The starting design is an antibody Fv that sits against a DNA-binding GntR family transcriptional regulator from Streptosporangiales, mainly through its three VH loops, with help from the second VL loop. All structures and binding effects here are computed estimates, which only experiments could confirm.

Starting design: VH: QVQLQESGPGLVKPSETLSLTCTVSGGSKISGSSLLGWIRQPPGKGLEWIGSIGRSGSTNYNPSLKSRVTISVDTSKNQFSLKMNSMTAADTAVYYCAREHNLRFSLSSKNYFSLIVYWGQGTLVTVSS VL: QSALTQPPSVSGAPGQRVAISCTGSSANIGAGGQVHWYQQLPRTAPKLLIYGNKNRLSGVPDRFSGSQSGTSASLVITGLQPEDEADYFCQSVDNNPRSLVFGTGTKVTVL

Target: MWEREPNRPVWEQVTEILRDRITSGIYRPKQPIPSLPHLMEEFGIALNTARKAVHALVAEGRVETVRGMGTFVVAPGEKNQE

Computed backbone of the complex, before any changes:
């Protein structure tokens, strides 16, 4: 179980968790992150919350969604991260 | 670049209490699926998990050590601490602080798994009269 | 209170394959507990190599691979290199009560 802060949006906190897993190397470049159904069950969240967290990671350039295949970690040399 | 640094005395007398602090710096804030842990390693021997604490203060301890261990967190200082009572020569070890990731790998398993990506450099604690 | 059992040492020449076993129990690996592997170079902290039985952490060479079957797991190093000389520890989770358990450790020597 993960620990929620009551004074912050849930999708933002899930985004932080997934970002941490990407930056620490748990989710490898060019490999998928867990599916939306998996995220819903792992975090106990609604589909829209899970989708919003993934969209935030896409907006940061950390992942890209490939229709019908999943959401994949962007290789470090393919994003402008500091 | 998450960094963890242990601080505290390197020498403790038998029967006294060990007190160590770990300072977390760099990188992202501690997330709700991260835990802060203490692990020790007697010289030339294996690793032993002591216990872990979540950012809310929820603790989990090694059952064999639970009676003499207290872990606490101060999120305002990005610090967490270990106190271990009644030290003996058998407690001589390198003490590591660590950041654990707690996650679920498969929907077919209801269990969460802990793994450690970030370790401190370790501090040797010697128990000697 | 149980440690996961590993051989104390294994050795191989450069380019060879070595395997390190990690034997647990029904309370950890046998209960579906995932196995993680750490490398510890002399006088340094352990470093995560493999998590969740078989997943390499980003940056770990593909000559490192992991597997799990029954109550046991294995770390295999192919194409052994001099820099692979280190101690290796497996780790899982016991379920009652939840606690982290480490293996006894294996020293890999490159001949």
């Amino acid at each position: 179980m993960w620990e929620r802060e009551p004074n912050r949006p849930v999708w933002e906190q899930v985004t932080e968790i997934l970002r941490d897993r990407i930056t620490s190397g748990i989710y490898r470049p060019k490999q998928p992150i867990p599916s939306l159904p998996h995220l819903m069950e792992e975090f106990g969240i609604a589909l829209n919350t899970a989708r919003k967290a993934v969209h935030a990671l896409v907006a940061e350039g950390r992942v890209e969604t490939v229709r019908g295949m999943g959401t994949f970690v962007v290789a470090p040399g393919e994003k402008n991260q500091e | 670049q998450v960094q963890l640094q242990e601080s505290g005395p390197g020498l403790v007398k038998p029967s006294e209490t060990l007190s160590l602090t770990c300072t977390v710096s760099g990188g992202s804030k501690i997330s709700g699926s991260s835990l802060l842990g203490w692990i020790r390693q007697p010289p030339g021997k294996g690793l032993e998990w002591i216990g872990s604490i979540g950012r809310s203060g929820s603790t989990n301890y090694n059952p064999s050590l639970k009676s003499r261990v207290t872990i606490s967190v101060d999120t305002s200082k990005n610090q967490f601490s270990l106190k271990m009572n009644s030290m003996t020569a058998a407690d001589t070890a390198v003490y590591y602080c660590a950041r654990e990731h707690n996650l679920r790998f498969s929907l077919s398993s209801k269990n969460y798994f802990s793994l450690i990506v970030y370790w401190g450099q370790g501090t040797l604690v010697t128990v000697s009269s | 209170q149980s440690a996961l059992t590993q051989p104390p040492s294994v050795s191989g020449a450069p380019g060879q394959r070595v395997a390190i076993s990690c034997t647990g129990s029904s309370a950890n690996i046998g209960a579906g507990g995932q196995v993680h592997w750490y490398q510890q170079l002399p006088r340094t902290a352990p470093k995560l190599l493999i998590y969740g039985n078989k997943n390499r952490l980003s940056g770990v060479p593909d000559r490192f691979s992991g597997s799990q079957s029954g109550t046991s797991a294995s770390l295999v190093i192919t194409g052994l290199q001099p820099e692979d000389e280190a101690d290796y520890f497996c780790q899982s989770v016991d379920n009652n009560p939840r606690s982290l358990v480490f293996g006894t450790g294996t020293k890999v020597t490159v001949l």

Numbering is sequential along each chain, and residues not assigned to VH or VL belong to the target. CDR-H1 and CDR-H2 meet the N-terminal stretch around Glu3 and the adjoining helix. CDR-H3 reaches from Asp20 and Ile26 to His38, Glu41 and Glu42, while VL lies against Gly25 and Ile26. Each mutant is compared with the reference, the best design so far.

The first mutant swaps VH glycine 32 to tyrosine, serine 33 to glutamate, serine 106 to arginine and tyrosine 112 to valine. In that order, the old residues hydrogen-bond to Glu3, hydrogen-bond to Arg21, graze His38, and contact Met1 and Glu42. Predicted binding is reduced. VH Tyr32 gains hydrogen bonds and VH Glu33 a salt bridge to Arg21, but VH Val112 loses Glu42 and VH Arg55 sheds contacts with Glu3 and Glu5. The losses may outweigh the gains.

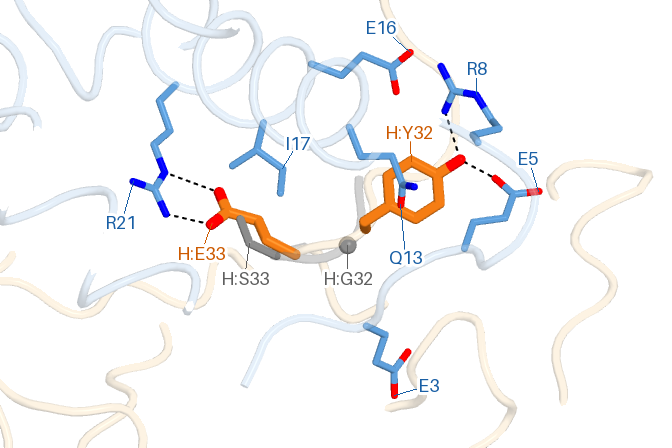
VH glycine 32 to tyrosine and serine 33 to glutamate near Glu3 and Arg21, with old side chains gray, new ones orange and target residues blue. Only one of the repeated predictions is pictured each time, with dashes for its possible hydrogen bonds; the discussion ignores those that don't recur across predictions.

Next come VH histidine 101 to tyrosine and arginine 104 to leucine. The histidine rests on Asp20 and Ile26, and the arginine forms a salt bridge with Glu41. Predicted binding is improved, making this the reference. VH Tyr101 adds a hydrogen bond to Asp20, while VH Leu104 lies across His38, Glu41 and Glu42. Either could help: even charged residues offer carbon surfaces for a leucine to cover.

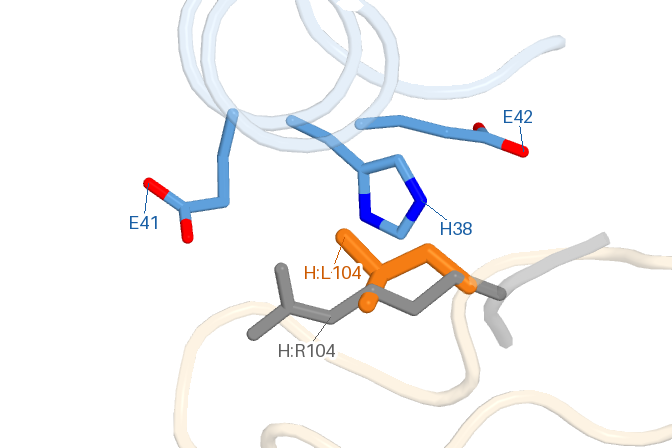
VH arginine 104 to leucine beside His38, Glu41 and Glu42.

VH serine 33 to alanine, asparagine 102 to methionine and leucine 104 to serine accompany VL leucine 57 to histidine. The first two originally bond to Arg21, the third covers the His38 helix, and the last touches Gly25. Predicted binding is essentially unchanged, so the reference stays. A new bond from VL His57 to the Ser24 backbone may offset the bond lost at VH 33 and thinner packing at VH 104.

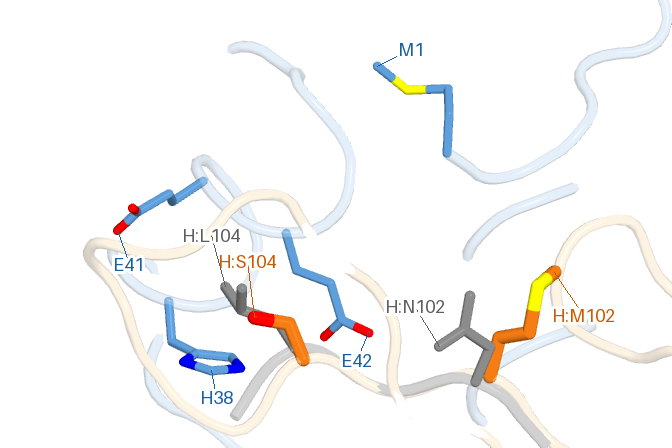
VH leucine 104 to serine and asparagine 102 to methionine, with Met1, His38 and Glu42.

Another mutant takes VH leucine 103 to aspartate, leucine 104 to lysine and tyrosine 118 to histidine. The old side chains cover Arg21 and Ile26, the His38 helix, and Ser24, respectively. Predicted binding is greatly reduced. No reliable pose emerges, so a penalty for putting charges at two hydrophobic contacts is only a guess.

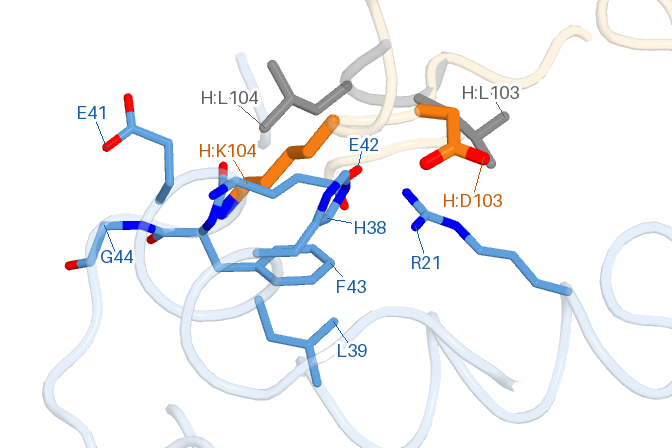
VH leucine 103 to aspartate and leucine 104 to lysine, overlaid on the reference pose near Arg21 and Glu42.

Now VH leucine 35 to tyrosine, serine 58 to lysine and leucine 107 to isoleucine join VL leucine 57 to tyrosine. The first two make little contact, VH Leu107 meets Pro37, His38 and Glu41, and VL Leu57 touches Gly25. Predicted binding is improved, and all four swaps carry forward. VL Tyr57 rests against Ser24 and bonds to its backbone. That is a plausible source of the gain, since the VH swaps add little contact, but it is not tested alone.

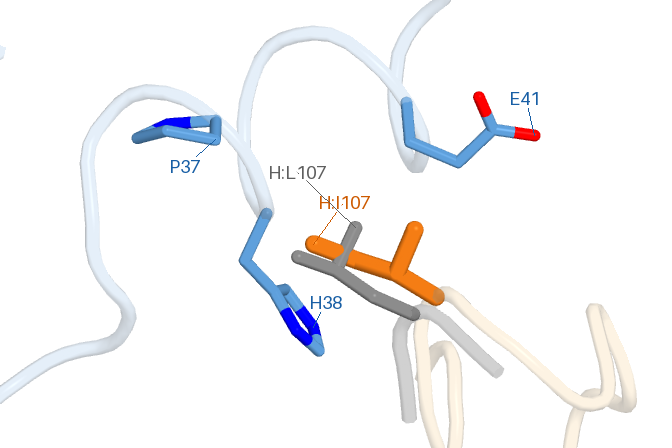
VH leucine 107 to isoleucine beside Pro37, His38 and Glu41.

The following swaps are VH arginine 55 to leucine, lysine 110 to arginine and tyrosine 112 to lysine. VH Arg55 pairs with Glu5 and bonds to Glu3 and Gln13, VH Lys110 pairs with Glu41, and VH Tyr112 bonds to the Glu42 backbone. The mutant has reduced predicted binding. Both salt bridges and several hydrogen bonds vanish, probably costing more than is saved by removing a positive charge near Arg8.

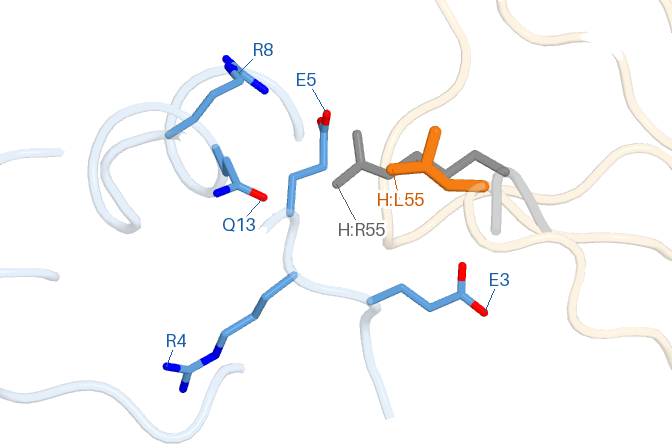
VH arginine 55 to leucine among Glu3, Glu5, Arg8 and Gln13.

VH leucine 115 to phenylalanine comes with VL glutamine 34 to alanine and arginine 98 to glycine. Only the leucine has a steady partner, Ile26. Predicted binding is improved, and this mutant becomes the reference. VH Phe115 stays on Ile26, perhaps covering that hydrophobic side chain more fully. Elsewhere, VH Tyr35 gains a bond to the Met1 backbone and VL Ser58 settles against Gly25, so indirect effects may contribute.

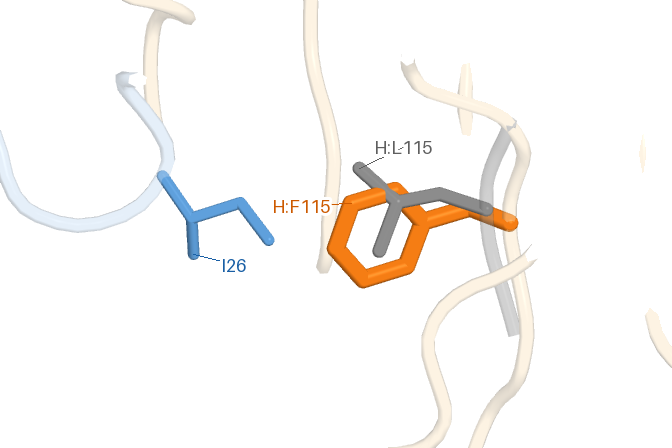
VH leucine 115 to phenylalanine beside Ile26.

Two reversions follow, VH leucine 104 to arginine and phenylalanine 115 to leucine, at the His38 helix and Ile26 respectively. Together they reduce predicted binding. VH Arg104 bonds to the Glu41 backbone without recovering its salt bridge, and VH Leu115 has no steady contact. This suggests that hydrophobic packing matters at one or both sites.

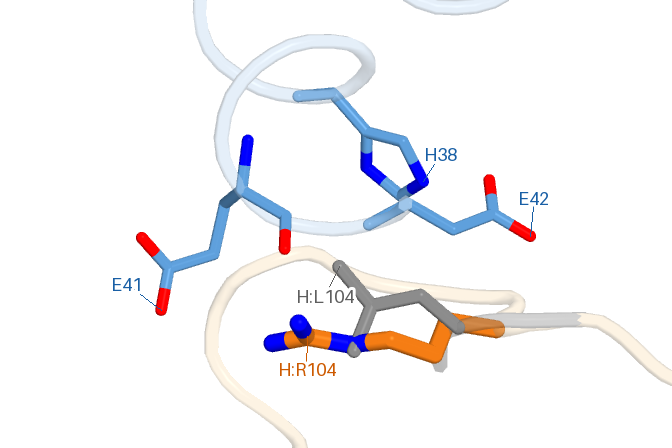
VH leucine 104 to arginine near His38, Glu41 and Glu42.

VH tyrosine 112 to isoleucine is paired with VL framework tyrosine 51 to glutamine. These rings lie against Glu42 and Ile26, respectively, and bond to their backbones. Predicted binding is reduced. Both replacements merely brush the target, apparently lacking tyrosine's combination of a broad ring and a far-reaching hydroxyl.

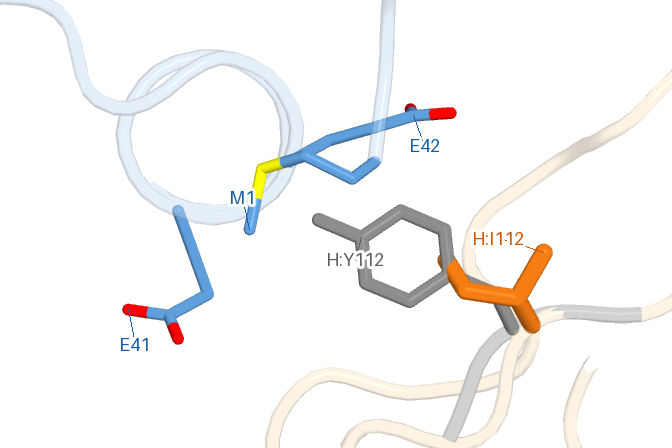
VH tyrosine 112 to isoleucine near Met1, Glu41 and Glu42.

The next mutant changes VH glycine 32 to glutamate, tyrosine 35 to arginine, lysine 58 to histidine and valine 117 to tyrosine. In order, the originals bond to the Glu3 backbone, bond to the Met1 backbone, graze Glu3 and touch Ile26. Predicted binding is sharply reduced, and the pose is too uncertain to read contacts from. Repulsion near Glu3 or crowding at Ile26 is possible.

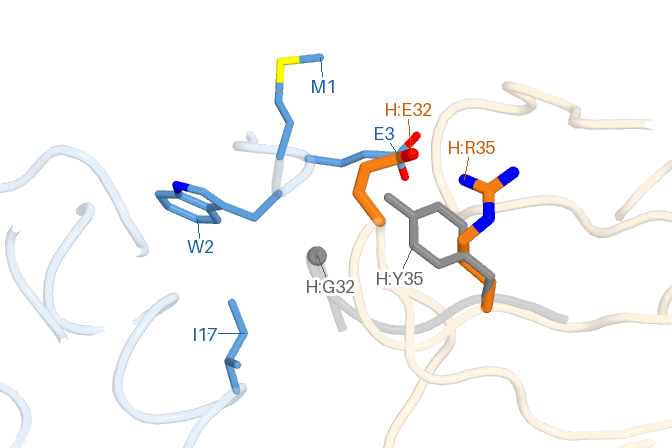
VH glycine 32 to glutamate and tyrosine 35 to arginine, overlaid on the reference pose near Met1 and Glu3.

VH arginine 55 to lysine and leucine 103 to tyrosine alter the network around Glu5 and a contact with Arg21. Here predicted binding is greatly reduced. VH Lys55 keeps the salt bridge but loses the bonds to Gln13 and the Glu3 backbone, suggesting that charge cannot replace arginine's spread of hydrogen-bond donors. VH Tyr103 reaches Tyr27, and its bulk may also disturb the fit.

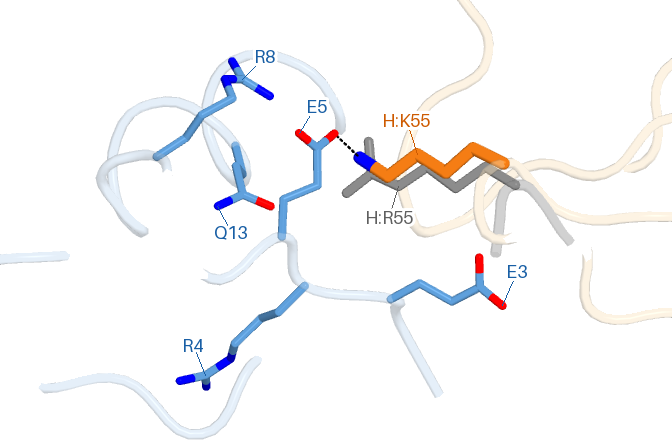
VH arginine 55 to lysine among Glu3, Glu5 and Gln13.

VH tyrosine 101 to methionine and leucine 104 to proline are combined with VL serine 58 to leucine. The old residues hydrogen-bond to Asp20, to His38 and Glu42, and to Gly25, respectively. The result is a large reduction in predicted binding. All those bonds disappear, along with others to Arg21. Proline lacks a backbone NH and restricts the chain, so it may reshape CDR-H3.

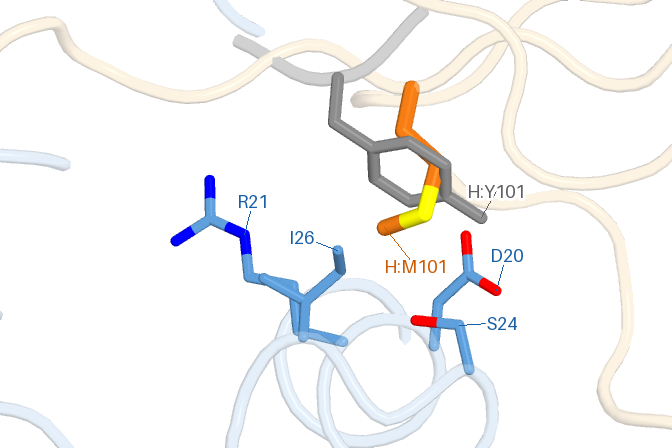
VH tyrosine 101 to methionine near Asp20, Arg21 and Ile26.

Next, VH tyrosine 101 to leucine and isoleucine 107 to arginine join VL tyrosine 57 to asparagine. The tyrosines bond to Asp20 and Ser24, and the isoleucine covers Pro37, His38 and Glu41. Predicted binding is strongly reduced. VH Arg107 gains a salt bridge to Glu41, which seems insufficient to repay the loss of both tyrosines' bonds and much of their packing.

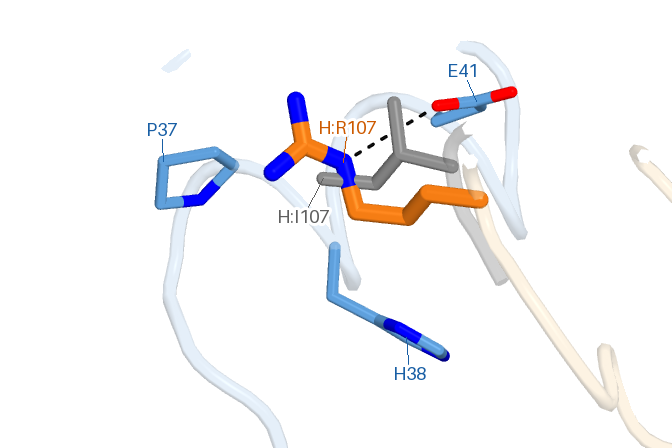
VH isoleucine 107 to arginine beside Pro37, His38 and Glu41.

VH serine 33 to threonine, tyrosine 35 to isoleucine and tyrosine 112 to isoleucine accompany VL serine 99 to valine. The VH residues bond to Arg21, Met1 and Glu42, while the VL serine has no steady partner. Predicted binding is reduced. Those bonds go, as do the polar links from VH Arg55 to Glu5 and Gln13, which together probably explains the drop.

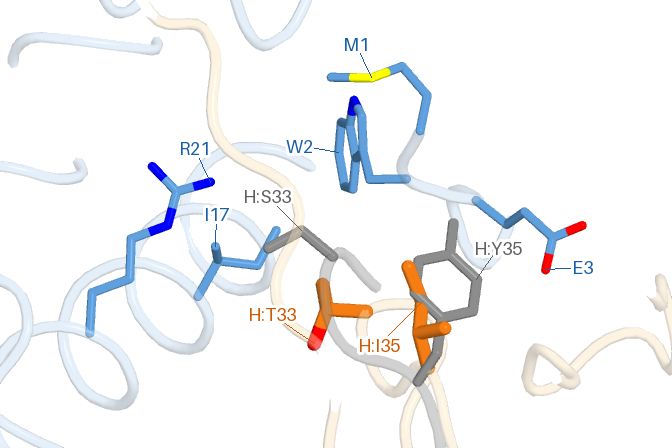
VH serine 33 to threonine and tyrosine 35 to isoleucine near Met1, Ile17 and Arg21.

VH serine 31 to alanine, glycine 54 to aspartate and tyrosine 118 to phenylalanine replace residues that touch Ile17, graze Glu3 and rest on Ser24. Predicted binding is about unchanged, and the reference stands. Packing on Ile17 and Ser24 survives, suggesting that neither hydroxyl is essential. VH Asp54 meets the like-charged Glu3 and VH Arg55 loses Gln13, and the contacts do not explain why this costs so little.

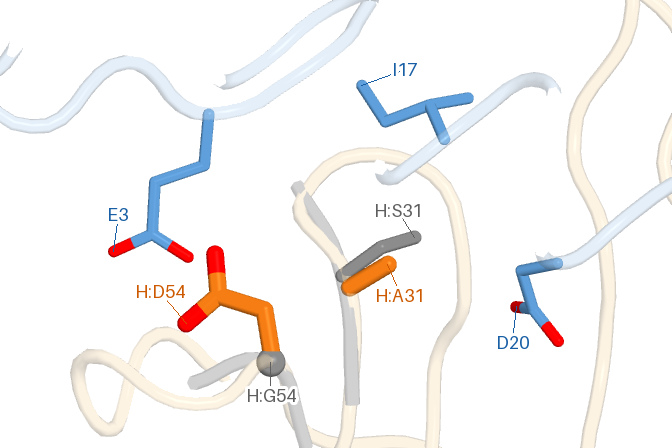
VH serine 31 to alanine and glycine 54 to aspartate near Glu3 and Ile17.

The best design carries VH Tyr35, Lys58, Tyr101, Leu104, Ile107 and Phe115 with VL Ala34, Tyr57 and Gly98. Its interface is confidently modelled, and its predicted binding is greatly improved over the start.

Final design: VH: QVQLQESGPGLVKPSETLSLTCTVSGGSKISGSSYLGWIRQPPGKGLEWIGSIGRSGKTNYNPSLKSRVTISVDTSKNQFSLKMNSMTAADTAVYYCAREYNLLFSISSKNYFSFIVYWGQGTLVTVSS VL: QSALTQPPSVSGAPGQRVAISCTGSSANIGAGGAVHWYQQLPRTAPKLLIYGNKNRYSGVPDRFSGSQSGTSASLVITGLQPEDEADYFCQSVDNNPGSLVFGTGTKVTVL

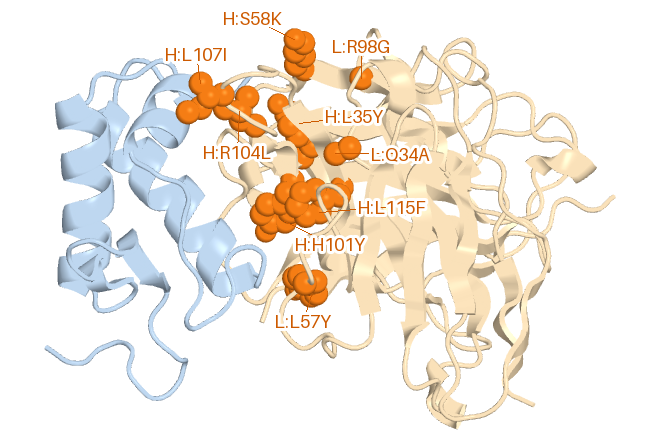
The final complex, with the target pale blue, the binder pale orange and side chains that differ from the start as orange spheres.

For this target, the predictions favor tyrosines that both pack and hydrogen-bond: VH 101 at Asp20, VH 112 at Glu42, VL 51 at Ile26 and VL 57 at Ser24. They also favor VH Arg55 by Glu3 and Glu5, VH Tyr35 by Met1, and hydrophobic side chains at VH 103 on Arg21, VH 104 and 107 on the His38 helix, and VH 115 and 117 on Ile26. Small residues appear to suit the backbone contacts at VH 32 and VL 58. The predictions discourage proline at VH 104, lysine as a stand-in for VH Arg55, and trading packing for charge merely because a glutamate is nearby. Since the swaps come in groups, each single-position preference remains an inference.